Side-chain changes in a minibinder against TrpR

The starting design is an 83-residue helical minibinder, modelled against TrpR from Xanthomonadales. Nothing here is measured in a lab: the structures come from a prediction model, and its score for the interface decides each outcome.

Target sequence: MKRRDPRPDDDRALDDLIQAILTLRSPGEVRAFLEDLCTPAELEAMSDRWHVVPLLIEDVPYREIHDRTGVSVTTIGRVARCLELGAGGYRLVAERLGFRPGRREPAPRGREDGR

Starting binder: SERREGYRALREALRLGKNSPNPEARRLVRRLQRSFTRRAWGEGPAEEAEADEADLEQLIKILGYSPETLETFRAVLAAFDAQ

Backbone model:
């Protein structure tokens, strides 16, 4: 789906959607709203983008992210650019969920850091 | 890394502007972040770069950064465009 440019100085429709989102109180309510609002393809794309964000914060290389998630390298690069200079939403949510910039993930189970 | 440090510095300036009591700074940040998001997705035309640079210069003045900081941020934007 091709993204449209918003009109300058008129974000009312988006602001109204944001207010609707702010009424949601539980995971079940959020799921229901997203499922009504989005096509399954749109939900999958959004889930893919979010899946990539913590891995980028932890400095996982793009090729490894692709291998682990199936998300295209093009999409990974675009998410990374938004993480670096987007609206700050990815970093805000990642911080609230406990993901730390520059922190390395431990290796998979059975491996020790520092070996 | 110097690139990562440059991005961090620019993000901090945007955060300060977004939370500024000056409504012009808040508007500049909103416009910049929208433009950067579009540029990140390959959607922004080349002329947005000039407008973004002008907005960034205004933001830096409001926040009290030195003029030398603009050159640092211009280098960050060049790296961003090259990704």
């Amino acid at each position: 789906m091709k993204r449209r440019d918003p009109r300058p100085d008129d974000d009312r429709a988006l602001d109204d959607l944001i207010q609707a989102i702010l009424t949601l109180r539980s995971p079940g309510e959020v799921r229901a709203f997203l499922e009504d609002l989005c096509t399954p393809a749109e939900l999958e794309a959004m889930s893919d983008r979010w899946h990539v964000v913590p891995l980028l914060i932890e400095d996982v290389p793009y090729r490894e992210i692709h291998d682990r998630t199936g998300v295209s390298v093009t999409t990974i690069g675009r998410v990374a650019r938004c993480l670096e200079l987007g609206a700050g939403g990815y970093r805000l949510v990642a911080e609230r969920l406990g993901f730390r910039p520059g922190r390395r993930e431990p290796a998979p189970r059975g491996r020790e850091d520092g070996r | 890394s110097e690139r990562r440090e440059g991005y961090r510095a620019l993000r901090e300036a945007l955060r300060l502007g977004k939370n500024s009591p000056n409504p012009e700074a808040r508007r500049l940040v909103r416009r910049l972040q929208r433009s950067f998001t579009r540029r990140a997705w390959g959607e922004g035309p080349a002329e947005e770069a000039e407008a973004d640079e002008a907005d960034l210069e205004q933001l830096i003045k409001i926040l009290g950064y030195s003029p030398e900081t603009l050159e640092t941020f211009r280098a960050v934007l060049a790296a961003f465009d090259a990704q």

The binder's Tyr7, Leu10, Phe36 and Phe80 gather around the target's Leu85. In binder helix 2, the backbones of Arg39 and Ala40 hydrogen-bond to target Arg81, while Trp41 lies against target Arg49, Arg78 and Cys82. Binder Arg4, Arg11 and Arg34 form salt bridges with target Asp59, Glu84 and Asp11, respectively. Each trial alters the parent, meaning the best design so far, and is compared with it.

What happens with Ala51→Trp, Asp55→Tyr and Ile60→Val, all in binder helix 3? The trial brings a predicted gain, and all three changes enter the parent. None of the old residues has a steady contact. Trp51 now lies along the target's N-terminal loop from Arg4 to Arg7 and hydrogen-bonds to the Arg3 backbone, while Tyr55 touches and hydrogen-bonds to target Asp5. Val60 stays off the target. Binder Arg27 and Arg31 pair with target Asp9 and Asp5, although the bridge to Asp11 goes. The aromatic rings plausibly give the loop a surface to settle on.

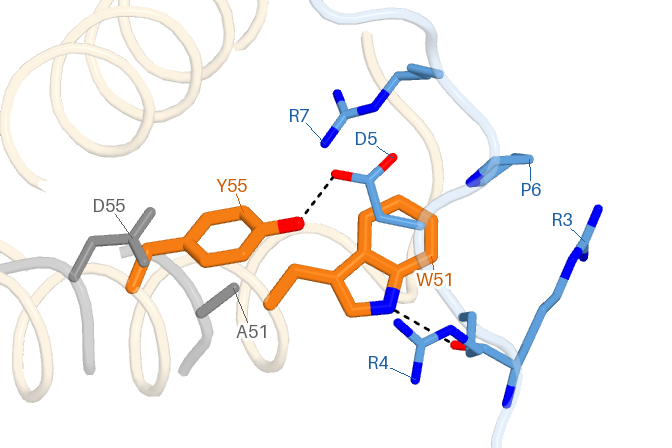
Ala51→Trp and Asp55→Tyr beside target Arg3 to Arg7, with old side chains gray, new ones orange and target residues blue. These views use one predicted model apiece and draw its polar contacts as dashes; the description keeps to bonds found in a majority of the models.

How does the design fare with Glu47→Met and Trp51→Lys? It ranks worse. Position 47 has no steady contact either way, but Lys51 keeps none of tryptophan's hold on the loop. The binder's bridges to target Asp5 and Asp9 vanish as the one to Asp11 returns. A flexible, positive side chain seems a poor partner for this arginine-rich stretch.

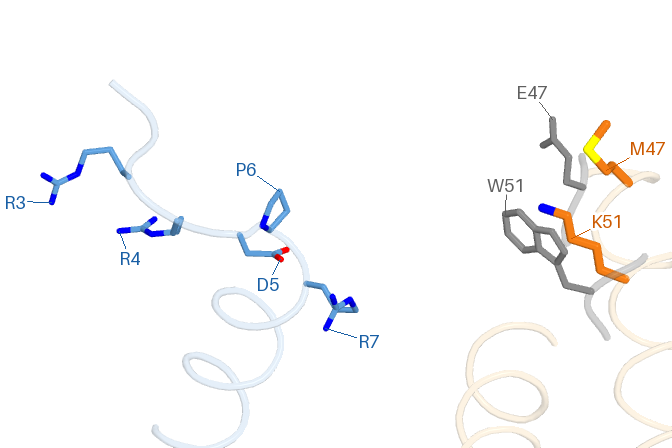
Trp51→Lys and Glu47→Met, with target Arg3 to Arg7.

What does Ala40→Gln do in helix 2? Predicted binding is far weaker. Alanine sits against target Arg81 and Cys82, with its backbone bonded to Arg81; with glutamine, the model cannot place the binder reliably. There is probably too little room for a longer side chain.

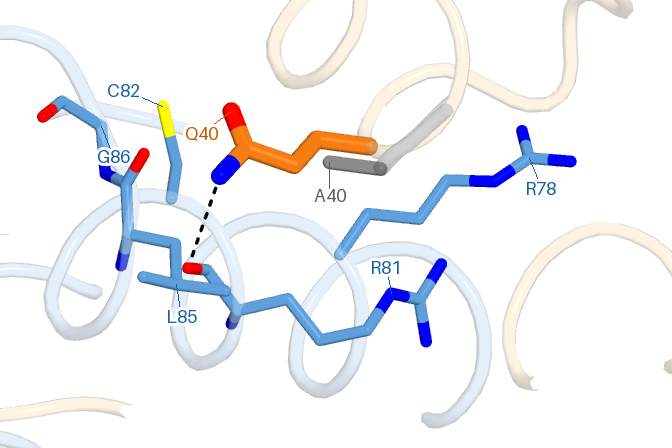
Ala40→Gln near target Arg78, Arg81, Cys82, Leu85 and Gly86.

What comes of Arg4→Tyr and Arg11→Met in helix 1? The result is a large predicted loss. Tyr4 gives up the salt bridge to target Asp59. Met11 still touches target Arg91 but loses arginine's contact with Glu84, including a hydrogen bond to its backbone. Both changes remove a positive charge facing an acidic residue, so either could be responsible.

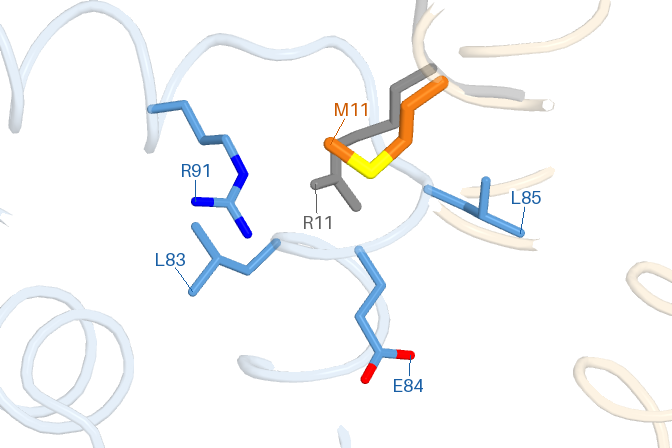
Arg11→Met with target Leu83, Glu84, Leu85 and Arg91.

Does Pro45→Thr, in the loop before binder helix 3, make a difference? Predicted binding is stronger, and Thr45 joins the parent. Neither residue has a steady target contact, so the effect looks indirect. Target Arg7 trades a salt bridge with binder Glu48 for one with Asp52, gains a hydrogen bond from Ser35 and no longer sits close to the like-charged Arg38. Binder Arg27 loses some contact with target Asp9. Replacing the rigid proline may let the neighboring helices adjust.

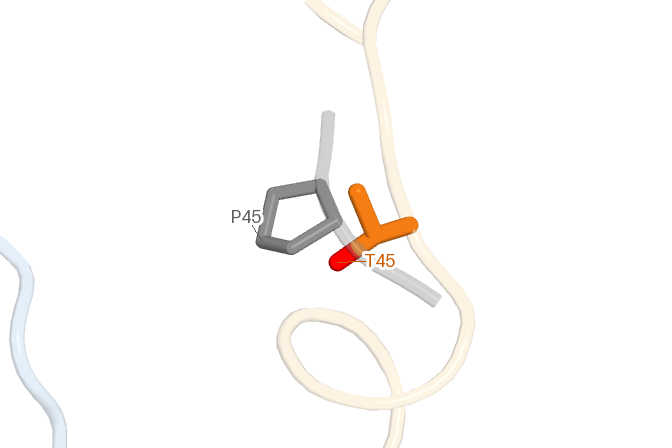
Pro45→Thr, with no target residue near enough to be drawn.

What follows from Tyr55→Gly? The design is inferior by the score. Glycine loses tyrosine's contact and hydrogen bond with target Asp5, and the links from binder Arg31, Arg34 and Ser35 to target Asp9 and Arg7 also disappear. Tyrosine thus appears to help hold the wider loop, though glycine may also loosen the helix.

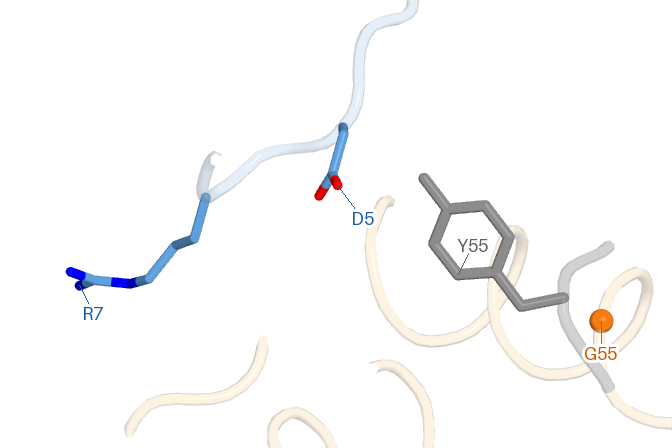
Tyr55→Gly with target Asp5 and Arg7.

How does Glu53→Asp in helix 3 turn out? The ranking is about level, and the parent stays. The side chain shortens but keeps its charge, and neither version engages the target steadily.

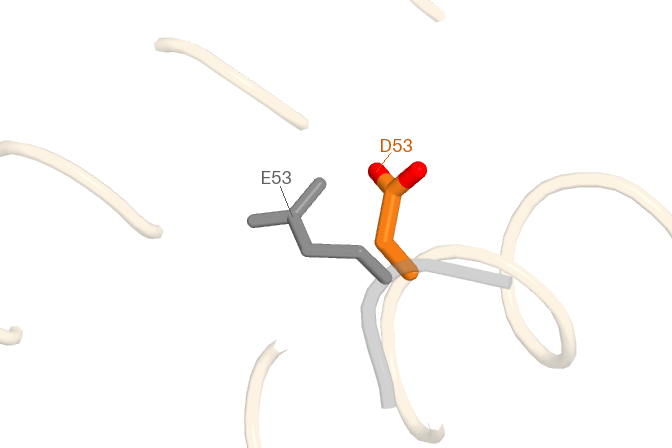
Glu53→Asp, with no target residue within drawing range.

What about Phe36→Trp, Glu47→Arg and Asp52→Asn together? This trial ranks far worse. Trp36 still meets target Leu85, Arg47 loses a marginal contact with target Arg3, and neutral Asn52 drops the salt bridge to target Arg7. The binder shifts, exchanging links to target Asp9 for bridges to Asp11 and bringing its Arg39 near the like-charged target Arg81. Extra bulk or altered charge could each contribute.

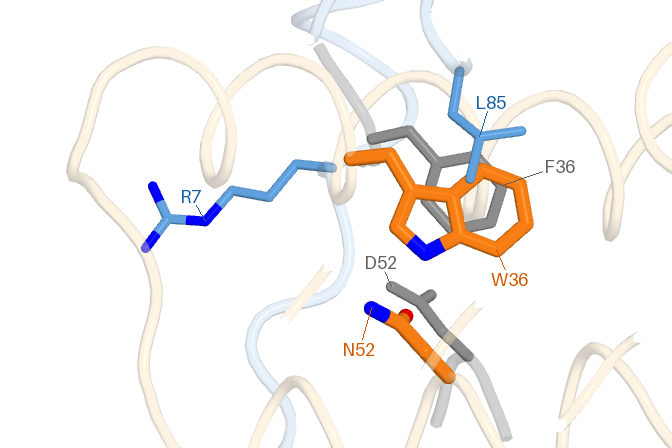
Phe36→Trp and Asp52→Asn with target Leu85 and Arg7.

Where do Arg11→Phe and Arg27→Tyr leave the design? They leave it far inferior by the score. Phe11 rests on target Gly88 and Arg91 but loses the salt bridge and backbone hydrogen bond to Glu84. Tyr27, in helix 2, touches target Asp9 without arginine's charge pairing. Ring contacts apparently do not make up for these polar interactions, although the two changes cannot be separated.

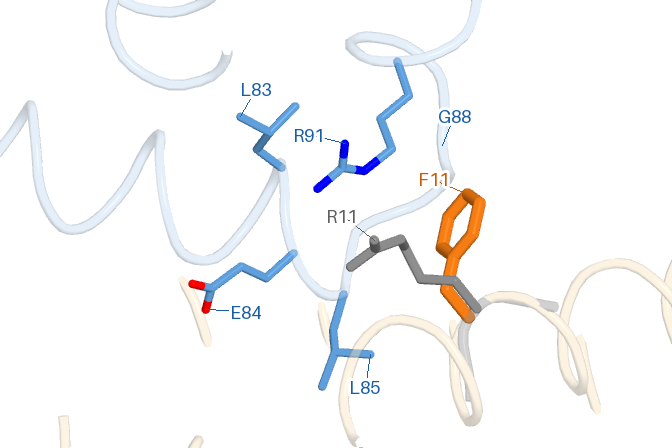
Arg11→Phe with target Leu83, Glu84, Leu85, Gly88 and Arg91.

What is the effect of Tyr7→Arg in helix 1? It gives a predicted loss. Tyrosine lies against both Glu84 and Leu85 of the target, whereas arginine forms a salt bridge with Glu84 and leaves Leu85. Covering that hydrophobic leucine may be worth more than another charge pair.

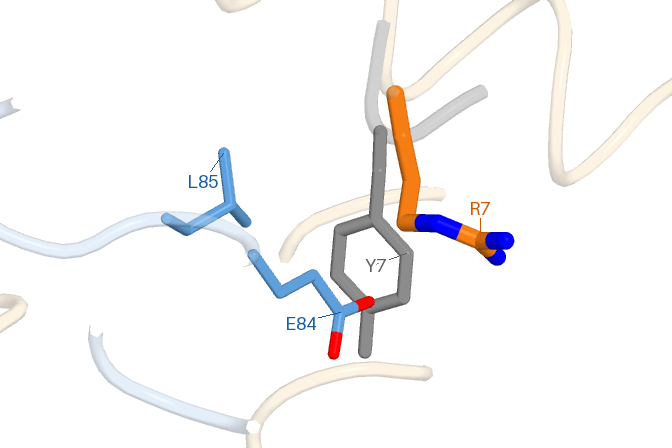
Tyr7→Arg with target Glu84 and Leu85.

How do Tyr7→Asn and Arg39→Trp perform together? Predicted binding is much weaker, and no dependable binding arrangement emerges. The changes remove the ring over target Glu84 and Leu85 and add a bulky one where the binder's backbone meets target Arg81. The share of each is unknown.

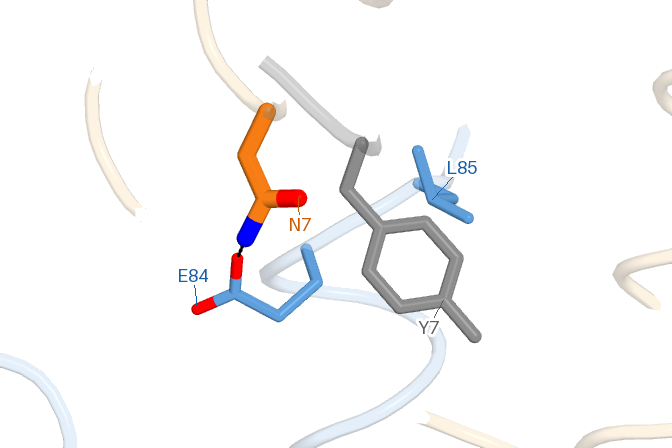
Tyr7→Asn with target Glu84 and Leu85.

What results from Leu10→Ala, Arg11→Glu and Arg39→Tyr? The design ranks much worse, and its position on the target becomes uncertain. In the parent, these residues contact target Leu85, Glu84 and Arg81, respectively. Alanine offers less hydrophobic surface and glutamate would be expected to repel Glu84, but no single change can be blamed.

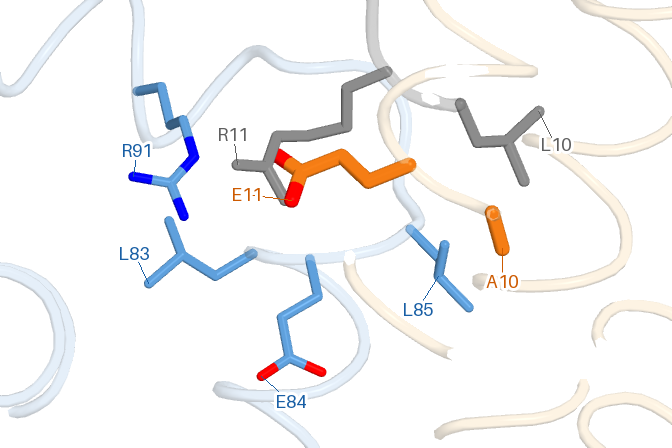
Leu10→Ala and Arg11→Glu with target Leu83, Glu84, Leu85 and Arg91.

What does Trp51→Gly do by itself? Predicted binding is weaker. Contact with target Arg3, Arg4 and Asp5 disappears, along with the links from binder Arg31 and Arg34 to target Asp5 and Asp9. Together with the lysine trial, this suggests that the broad ring helps hold the loop in place.

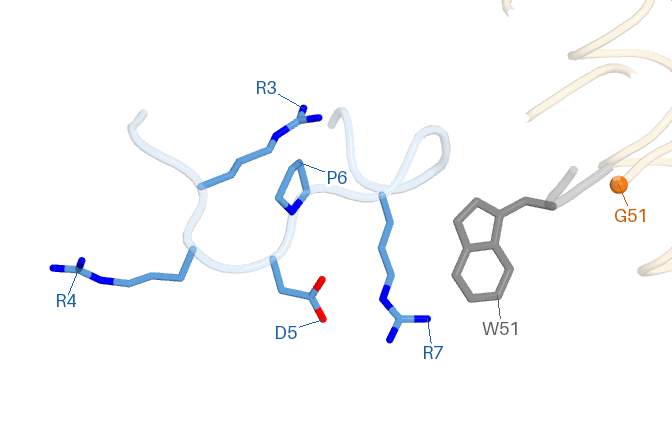
Trp51→Gly with target Arg3 to Arg7.

How about Arg39→Gln, Ala40→Gly and Asp81→Val? A large predicted loss follows, with no trustworthy placement of the binder. In the parent, the first two positions bond to target Arg81 through their backbones, and binder Asp81 in helix 4 only grazes it. Glycine removes the methyl group against target Cys82 and may destabilize helix 2, but the other changes could matter too.

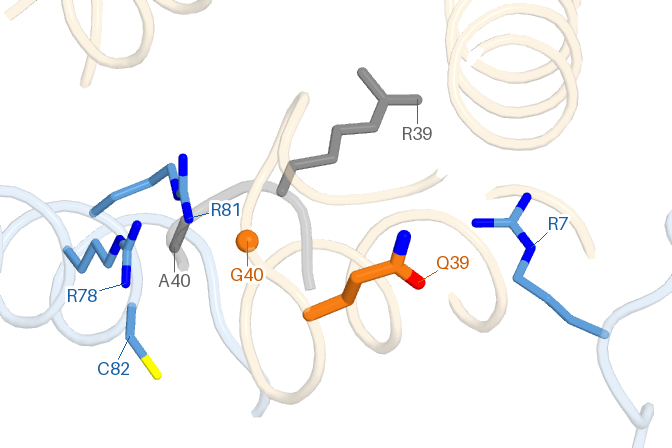
Ala40→Gly and Arg39→Gln with target Arg7, Arg78, Arg81 and Cys82.

What do Leu10→Ile, Arg34→Lys and Glu47→Gln bring? The variant is inferior by the score. Ile10 keeps contact with target Leu85, Lys34 bonds to the backbone of target Pro8 instead of Asp9, and Gln47 loses a faint contact with target Arg3. Binder Trp51 also reaches target Pro6. These small differences do not clearly explain the loss.

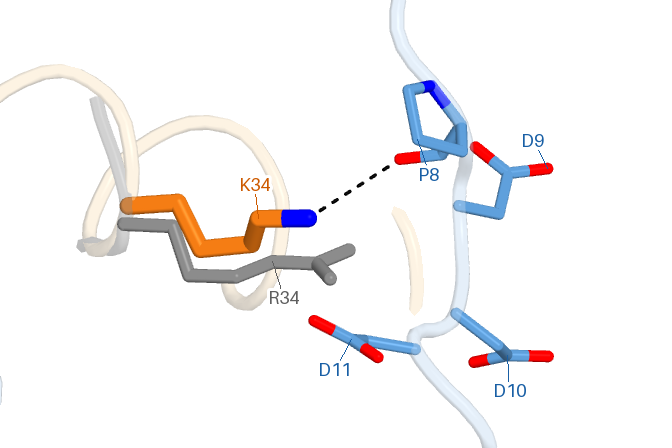
Arg34→Lys with target Pro8, Asp9, Asp10 and Asp11.

What happens when Thr37→Val is paired with Glu53→Asp? The design is superior by the score, and both changes pass into the parent. In helix 2, threonine only brushes target Cys82, Gly86 and Ala87, whereas valine rests against Gly86 and Ala87. Asp53 remains off the target, and binder Arg31 loses its bridge to target Asp5. Since Glu53→Asp alone made little difference, valine is the likely cause: swapping a hydroxyl for a methyl should suit these small, nonpolar residues.

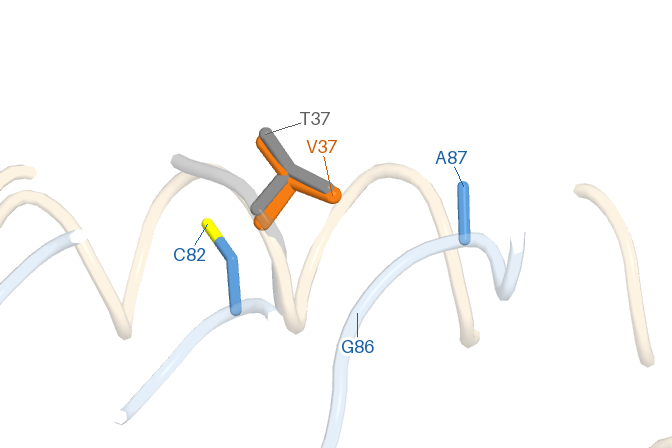
Thr37→Val with target Cys82, Gly86 and Ala87.

How does Tyr7→Trp compare with the parent? It ranks worse. Tryptophan keeps contact with target Glu84 and Leu85 and adds a hydrogen bond to Glu84, but binder Arg4 loses its salt bridge to target Asp59. The larger ring may nudge helix 1, so covering Leu85 is apparently not the only requirement.

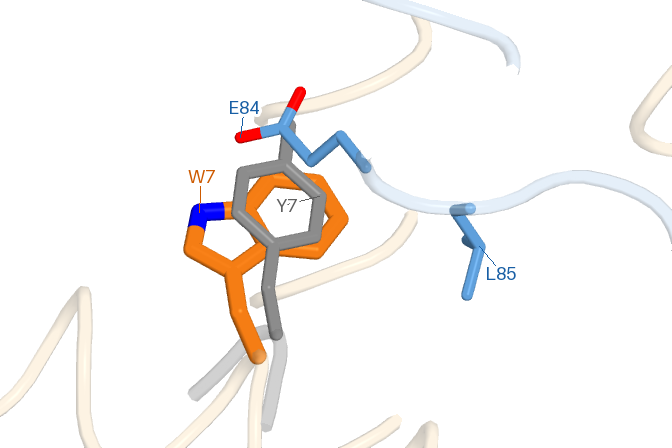
Tyr7→Trp with target Glu84 and Leu85.

What comes of Ala40→Gln combined with Glu47→Arg? Predicted binding is far weaker, and the model settles on no reliable complex. Glu47 has only a glancing contact with target Pro6, while Ala40 fits against target Arg81 and Cys82. Glutamine alone had the same effect on an earlier parent, so it is probably enough to explain this result.

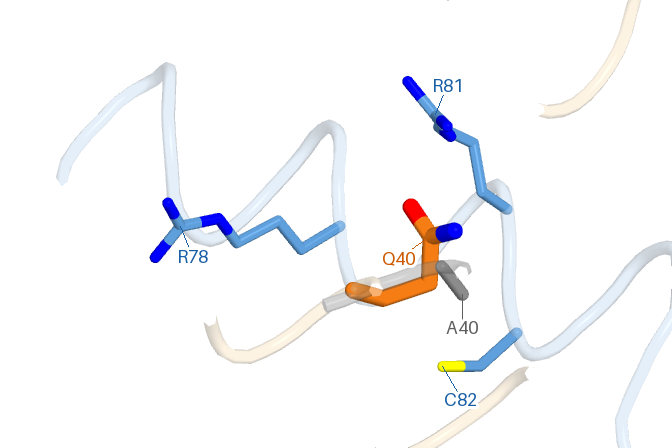
Ala40→Gln with target Arg78, Arg81 and Cys82.

How does the design fare with Tyr7→Asn, Phe36→Met and Glu47→Leu? There is a predicted loss. Asn7 still touches target Glu84 and Leu85 and hydrogen-bonds to Glu84, Met36 stays on Leu85, and Leu47 leaves target Pro6. Binder Arg4 loses target Asp59, and Arg31 and Arg34 lose target Asp9. Removing two rings may loosen the fit. The binder can still be placed with Asn7, which hints that Trp39 contributed to the earlier, larger loss.

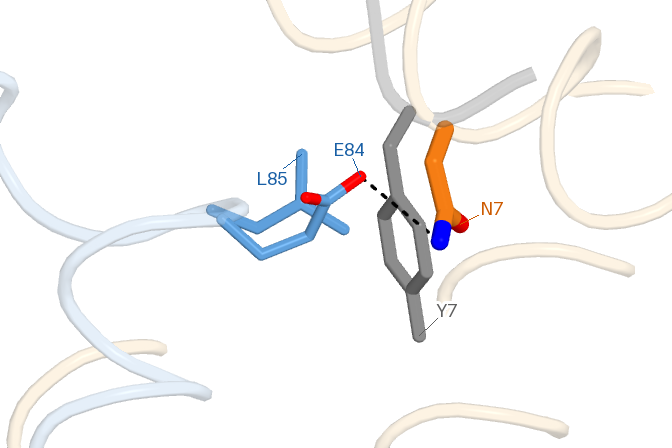
Tyr7→Asn with target Glu84 and Leu85.

The best design overall carries Thr37→Val, Pro45→Thr, Ala51→Trp, Glu53→Asp, Asp55→Tyr and Ile60→Val. It ranks far better than the start, and its interface is predicted with confidence.

Final binder: SERREGYRALREALRLGKNSPNPEARRLVRRLQRSFVRRAWGEGTAEEAEWDDAYLEQLVKILGYSPETLETFRAVLAAFDAQ

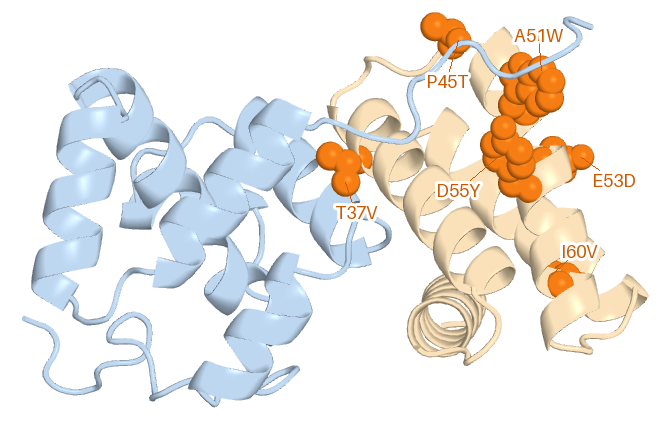
The whole final complex, with the target pale blue, the binder pale orange and side chains that differ from the start as orange spheres.

The predictions favor a hydrophobic cluster of binder Tyr7, Leu10, Phe36 and Phe80 around target Leu85, with tyrosine preferred to arginine or tryptophan at position 7. Helix 2 does best with a small alanine at 40 against target Arg81 and Cys82, and a nonpolar valine at 37 against Gly86 and Ala87. Binder Trp41 and Phe80 contact the target in both the starting and final designs but are never varied.

The target's N-terminal loop is best served in these models by aromatic Trp51 and Tyr55, supported by binder Arg31, Arg34, Ser35 and Asp52, with threonine at 45 helping indirectly. The predictions also favor keeping binder Arg4 and Arg11 opposite target Asp59 and Glu84, and keeping Arg39, though these are tested only in combined changes. They weigh against glutamine at 40, glycine at 51 or 55, and adding a polar contact at the cost of an existing fit.